Client: What are the two sequences?

Consultant: The target is the putative damage-inducible protein DinB from Hazenella coriacea: MTQPFTKGMIHMYTLFRYNWQVRDDWFQWCKQLSDEELRRERTGGVGNILHTLFHIVYVEQSWICDLQGRPELHFDFDSSTTLQQVEEWSSECRPLVEQFVSAWSPEMEMHILTDTHPKRPPSEFRYGEVLRHVIAHEIHHMGQLSVWARELQLQPISANLIRRGLYE

The starting minibinder, our first template, is: DDDDDDDDDRRSRRRFRADNGPGPFTEEELQEMVRSGQLTEEQYPKLLKRMRQGEERQDEDRDERDAYRLFAD

Computed backbone of the complex, before any changes:
């Protein structure tokens, strides 16, 4: 018998599911682009489409691994990296992220992640703050992809959460 | 904001402490994820490889990593 989800768990997990749907749509959308278009230097963000997709996945798994007390998952991103490799890495990381965020509960909101740095004062982050940073960070970069899609005179992926079926 | 402090960071086997986090996954926990359907049998060896590679690279410069995962515009 599975336990029911709490109210906090529903809305937090829903936003990660939204991000993952939009991200997967962008991976499919990007398959129409050449390697040159994926790597072309563009204004804003981390500078090109392929790097942005890698960056989105990296930031998500890196923070979630910190919350789990474990080393981040490794991927060598370099000038030979393909879209397919980044997409595969995204799918490889997601089960660990999903396991954590699907088990989220409201009492975890104020739990503390402490980042001890030998040469700086310790930093503290609340778990709720980290999860929302990850959610917002991906949304922010999806907006950059939309601008670049329009500069390519292509129709961007819809950023609407409404009608994605997340509450059905 | 690419120019974070250039301190020579001494490498640490464990630089993070999550107060109430679940702790590191073990290979047995990944196997349970496969049995429960959270992870496919095809995904399991790939994820395990990424985890082991990540453990090997814990000693890399954290200042660049920390800056990279913030909004750096």
């Amino acid at each position: 018998m599975t336990q029911p989800f709490t109210k906090g768990m529903i809305h937090m997990y829903t936003l990660f599911r939204y991000n993952w749907q939009v991200r997967d749509d962008w991976f499919q959308w990007c398959k129409q682009l050449s390697d040159e278009e994926l790597r072309r230097e563009r204004t804003g963000g981390v500078g090109n489409i392929l790097h942005t997709l890698f960056h989105i996945v990296y930031v998500e798994q890196s923070w979630i691994c910190d919350l789990q007390g474990r080393p981040e998952l490794h991927f060598d991103f370099d000038s030979s990296t393909t879209l397919q490799q980044v997409e595969e890495w995204s799918s490889e990381c997601r089960p660990l992220v999903e396991q954590f965020v699907s088990a989220w509960s409201p009492e975890m909101e104020m739990h503390i992640l402490t980042d001890t740095h030998p040469k700086r004062p310790p930093s503290e982050f609340r778990y709720g703050e980290v999860l929302r940073h990850v959610i917002a960070h991906e949304i922010h970069h999806m907006g950059q992809l939309s601008v670049w899609a329009r500069e390519l005179q292509l129709q961007p992926i819809s950023a609407n959460l409404i009608r994605r079926g997340l509450y059905e | 904001d690419d120019d974070d402090d250039d301190d020579d960071d001494r490498r640490s086997r464990r630089r993070f402490r999550a107060d109430n986090g679940p702790g590191p996954f073990t290979e047995e926990e990944l196997q349970e994820m496969v049995r429960s359907g959270q992870l496919t049998e095809e995904q399991y060896p790939k994820l395990l490889k990424r985890m082991r590679q990540g453990e090997e690279r814990q000693d890399e410069d954290r200042d660049e990593r920390d800056a990279y995962r913030l909004f750096a515009d």

Client: Where does it sit?

Consultant: Across target helices bearing Tyr58, Trp63, Leu96 and His137, the loop from Gly69 to Phe75, and the strand from Ile112 to Asp115. All structures and outcomes here are computed, with no experiment behind them.

Client: What happens with the binder mutations Asp9 to Glu in helix 1 and Gly54 to Glu in helix 3?

Consultant: The modelled interface deteriorates, and the variant has no reliable placement. Asp9 makes no lasting contact, while Gly54 grazes target Pro71, Glu72 and His74, so I suspect position 54, without proof.

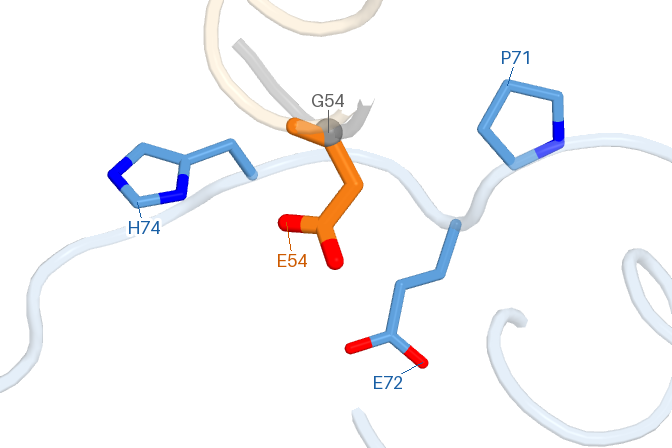
Gly54 to Glu near target Pro71, Glu72 and His74, with the old side chain gray, the new orange and target residues blue. In every panel, a dashed line is a polar contact in that particular model; the description keeps to bonds found in a majority of the models.

Client: And Asp9 to Ser with Arg15 to Asn, in a loop?

Consultant: The modelled interface holds level. Position 9 stays out of contact. Asn15 loses arginine's backbone hydrogen bond to target Thr116, which appears dispensable.

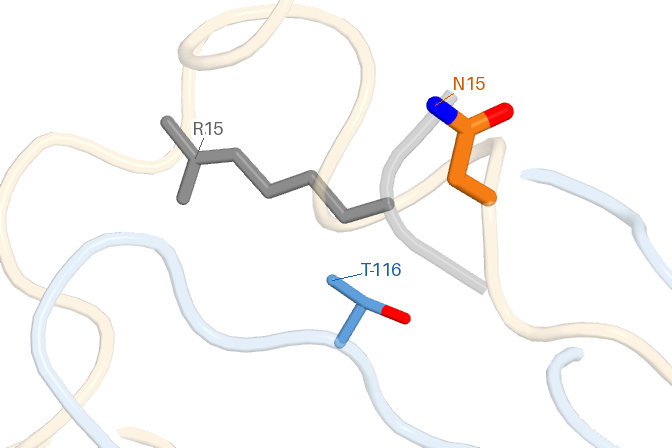
Arg15 to Asn beside target Thr116.

Client: Arg69 to Lys, in helix 4?

Consultant: There is little change in the modelled interface. Lysine keeps the salt bridge to target Asp66, a hydrogen bond to Ser62 and packing on Trp63, so either long, positive side chain seems to serve.

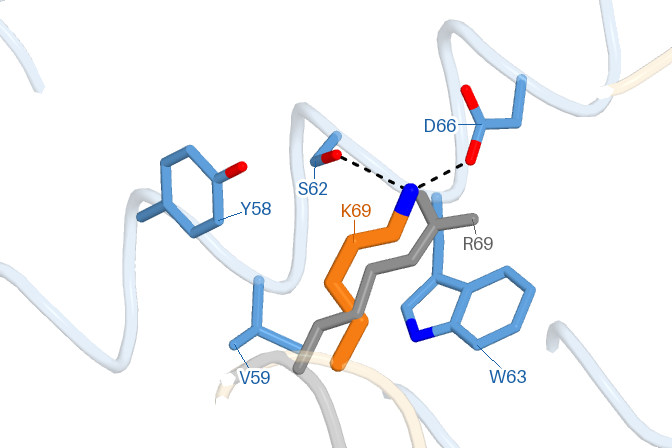
Arg69 to Lys among target Ser62, Trp63 and Asp66.

Client: Loop residue Phe16 to Val, with Gly54 to Lys?

Consultant: The modelled interface deteriorates, leaving the binder's position uncertain. Phe16 rests on target Asp66 and Asp115, which the smaller valine may not reach, but Lys54 could equally be responsible.

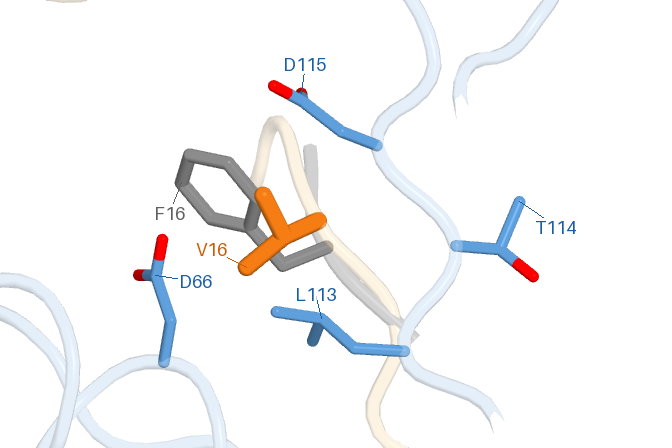
Phe16 to Val near target Asp66 and Asp115.

Client: Gly23 to Asn in a loop, with Gln53 to Glu in helix 3?

Consultant: The modelled interface improves, and this variant becomes the template. Asn23 gives up glycine's backbone hydrogen bond to target Gln68, and Glu53 lies against target His74 as glutamine does. The contacts don't explain the gain.

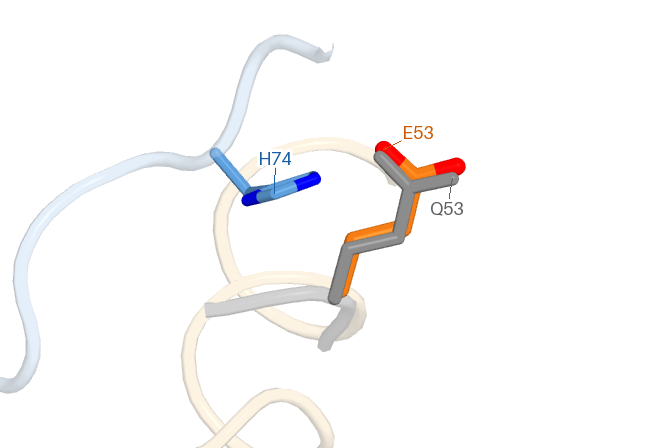
Gln53 to Glu beside target His74.

Client: What about Arg14 to Tyr with Arg15 to Lys?

Consultant: The modelled interface is much the same, though the binder shifts. In this template, Arg14 only brushes target Thr116 and Pro118, and Arg15 has no stable contact. Neither replacement finds a partner.

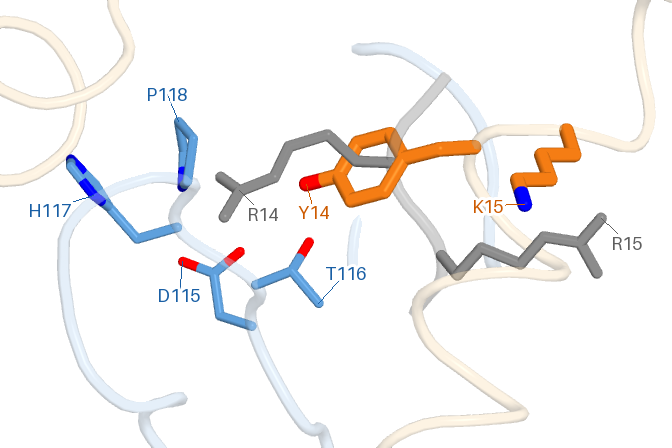
Arg14 to Tyr and Arg15 to Lys near target Thr116 and Pro118.

Client: Arg57 to Gln, in the loop after helix 3?

Consultant: This leaves the modelled interface about as it is. Glutamine still packs against target His74 but drops the hydrogen bond to it and the salt bridge to Asp76, suggesting that neither bond matters much.

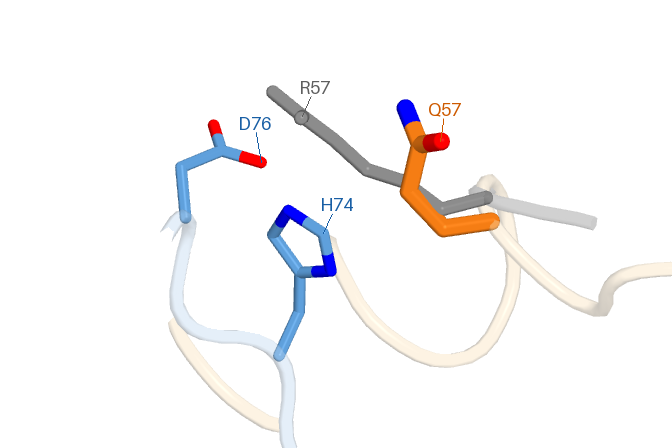
Arg57 to Gln near target His74 and Asp76.

Client: Loop residue Arg17 to Tyr, with Gly54 to His?

Consultant: The modelled interface holds steady. Tyr17 turns a glancing contact into a backbone hydrogen bond with target Thr114, and His54 settles against target Pro71 and Glu72. Position 54 can therefore accommodate some bulk.

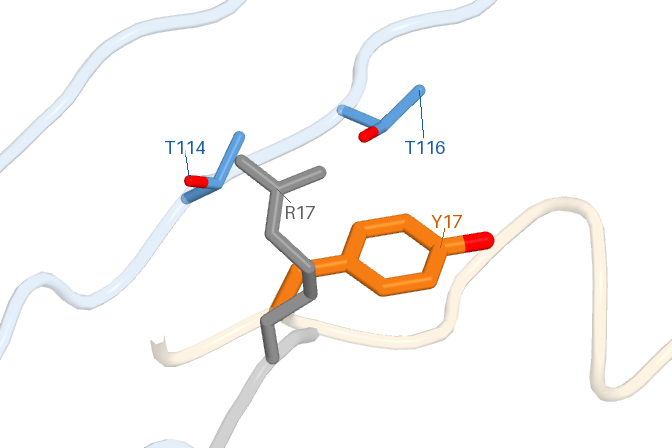
Arg17 to Tyr near target Thr114 and Thr116.

Client: Arg17 to Ser with Arg57 to Met?

Consultant: No real change in the modelled interface, despite a shifted pose. Ser17 loses touch with the target. Met57, like glutamine, keeps the packing on target His74 without arginine's polar bonds.

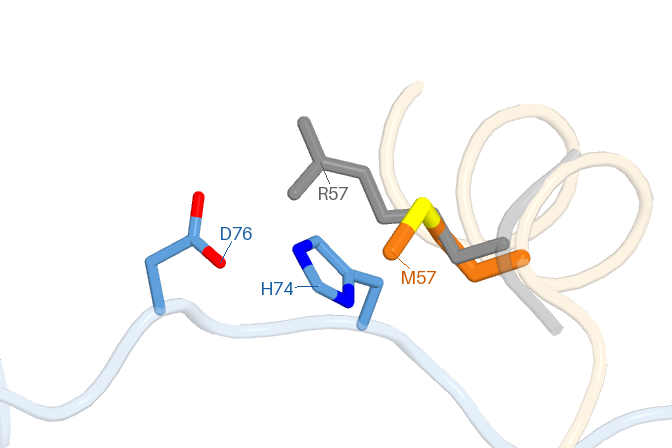
Arg57 to Met near target His74 and Asp76.

Client: Arg14 to Ala with Arg69 to Lys?

Consultant: The modelled interface stays comparable. Ala14 skims target Thr116, and Lys69 again pairs with target Asp66. The binder moves, gaining a salt bridge at its Arg15 and losing others along helix 4.

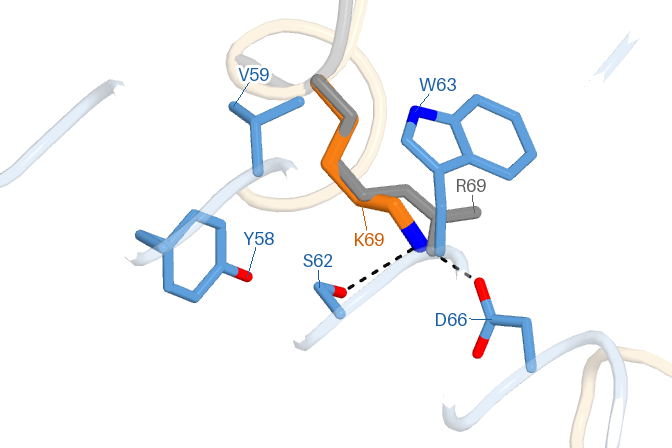
Arg69 to Lys with target Tyr58, Trp63 and Asp66.

Client: Glu29 to Thr, in helix 2?

Consultant: Here the modelled interface improves, giving a new template. Threonine surrenders a salt bridge to target Arg70 and only grazes Gln99. Meanwhile, binder residues 15, 17 and 19 gain backbone hydrogen bonds with target Thr116, Thr114 and Ile112, so the benefit may be indirect.

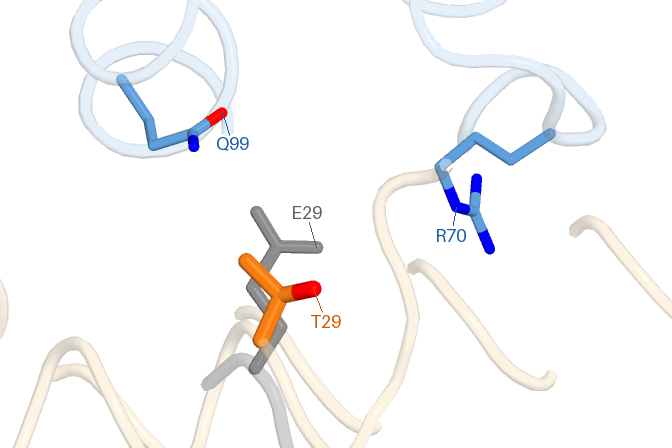
Glu29 to Thr near target Arg70 and Gln99.

Client: Arg57 to Asn, with Glu64 to Arg in helix 4?

Consultant: The modelled interface improves, and both mutations join the template. Asn57 keeps the packing on target His74 but not the hydrogen bond, while position 64 has no persistent contact either way. Reversing its charge might suit nearby acidic target residues, but neither mutation is isolated.

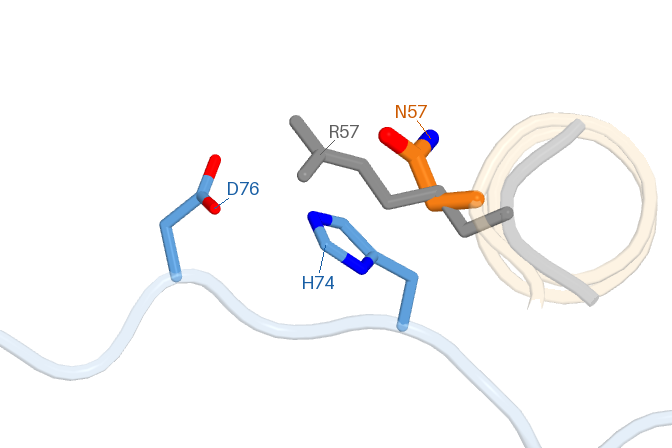
Arg57 to Asn near target His74 and Asp76.

Client: Gly54 to Thr, with Leu70 to Tyr just after helix 4?

Consultant: The modelled interface deteriorates sharply. Tyr70 packs on target Trp63, which leucine hardly reaches, but Thr54 loses contact, and binder Leu47, Glu55 and Asn57 part from target Leu96, Arg70 and His74, respectively. Beta-branched threonine may unsettle helix 3, though tyrosine could share the blame.

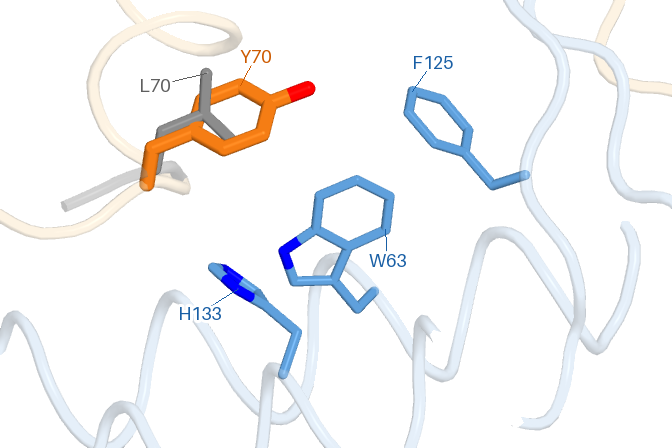
Leu70 to Tyr near target Trp63, Phe125 and His133.

Client: Loop residue Phe25 to Met, with Gly54 to Thr?

Consultant: Again the modelled interface deteriorates severely, with no dependable pose. Phe25 nestles among target Gln68, Arg70, Leu96 and Gln99, where flexible methionine may fit less well than a ring. However, Thr54 is common to both large setbacks.

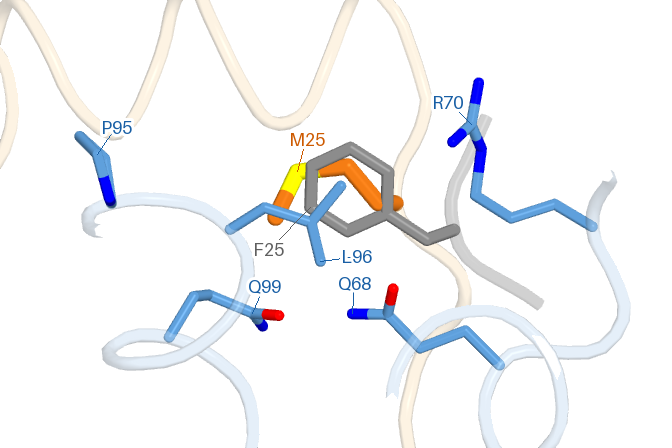
Phe25 to Met among target Gln68, Arg70, Leu96 and Gln99.

Client: Leu47 to Glu with Glu53 to Tyr, both in helix 3?

Consultant: The modelled interface deteriorates greatly, and no convincing placement emerges. Leu47 packs on target Leu73 and Leu96, so a charge in that greasy patch, near target Glu92, is the likelier cause. Tyr53, replacing a contact with target His74, may contribute.

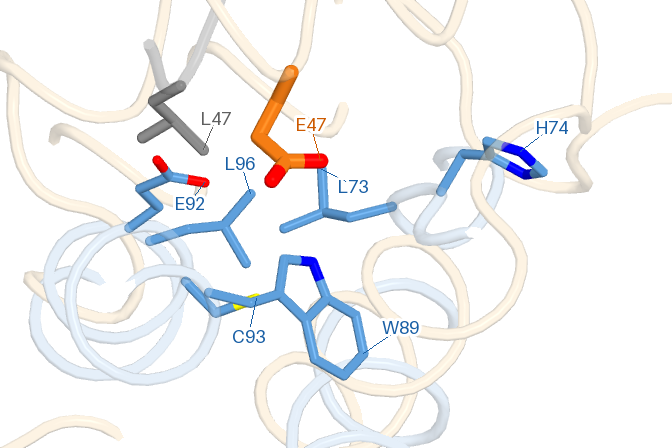
Leu47 to Glu, overlaid on the template's pose, near target Leu73, Glu92 and Leu96.

Client: Asn20 to Pro in a loop, with Tyr68 to Glu in helix 4?

Consultant: The modelled interface deteriorates. Pro20 still touches target His111 but loses the backbone hydrogen bond. Glu68 forfeits tyrosine's hydrogen bonds to target His51 and His55 and its packing on Phe54 and Tyr58. Losing the ring probably matters more.

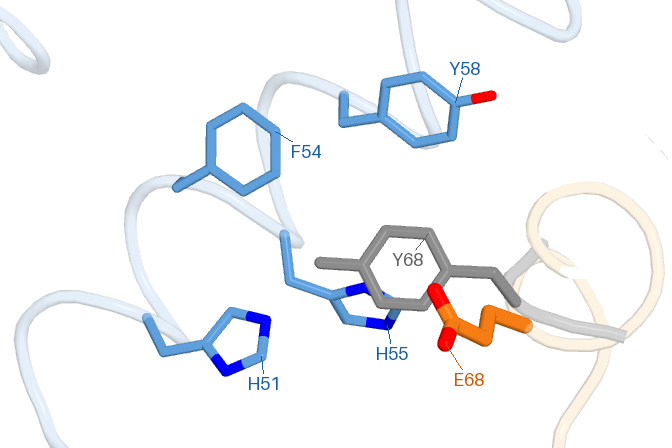
Tyr68 to Glu near target His51, Phe54, His55 and Tyr58.

Client: Loop residues Pro22 to Gly and Phe25 to Ile?

Consultant: With this pair, the modelled interface deteriorates. Glycine abandons proline's packing on target Phe100 and Met108, and may loosen the loop. Isoleucine keeps most of phenylalanine's contacts but misses target Gln99. Either loss could count.

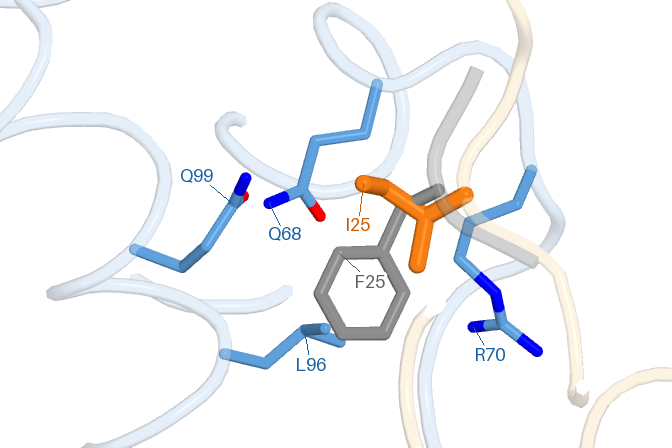
Phe25 to Ile among target Gln68, Arg70, Leu96 and Gln99.

Client: Which design is best overall?

Consultant: The template carrying Gly23 to Asn, Glu29 to Thr, Gln53 to Glu, Arg57 to Asn and Glu64 to Arg. Its interface is confidently predicted and far better than the starting model's: DDDDDDDDDRRSRRRFRADNGPNPFTEETLQEMVRSGQLTEEQYPKLLKRMREGEENQDEDRDRRDAYRLFAD

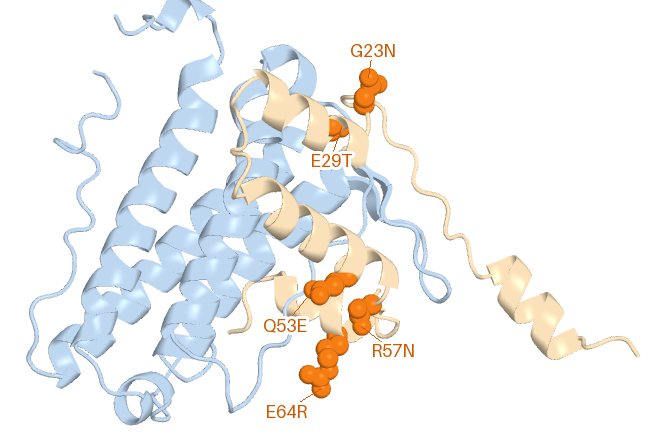
The final complex, with the target pale blue, the binder pale orange and mutated side chains as orange spheres.

Client: So what does this target want from a binder?

Consultant: The predictions favor nonpolar packing: binder Pro22 on target Phe100 and Met108, Phe25 and Leu47 around target Leu96, and aromatic Tyr68 against target Phe54, His55 and Tyr58. That evidence comes from paired mutations, so individual contributions remain uncertain.

They also favor arginine or lysine at binder position 69, facing target Asp66, and threonine over glutamate at 29. Binder Arg50 pairs with target Glu92, Arg62 with Asp115 and Asp63 with Arg120, while Phe71 rests on target His133, His137 and His140, though none of these is varied. Binder positions 14, 15, 17 and 57 are forgiving.

At binder position 54, glycine is the safe choice and histidine is tolerated, while threonine, glutamate and lysine all accompany poorer models. Avoid those, a charge at 47, and removing the rings at 16, 22, 25 or 68.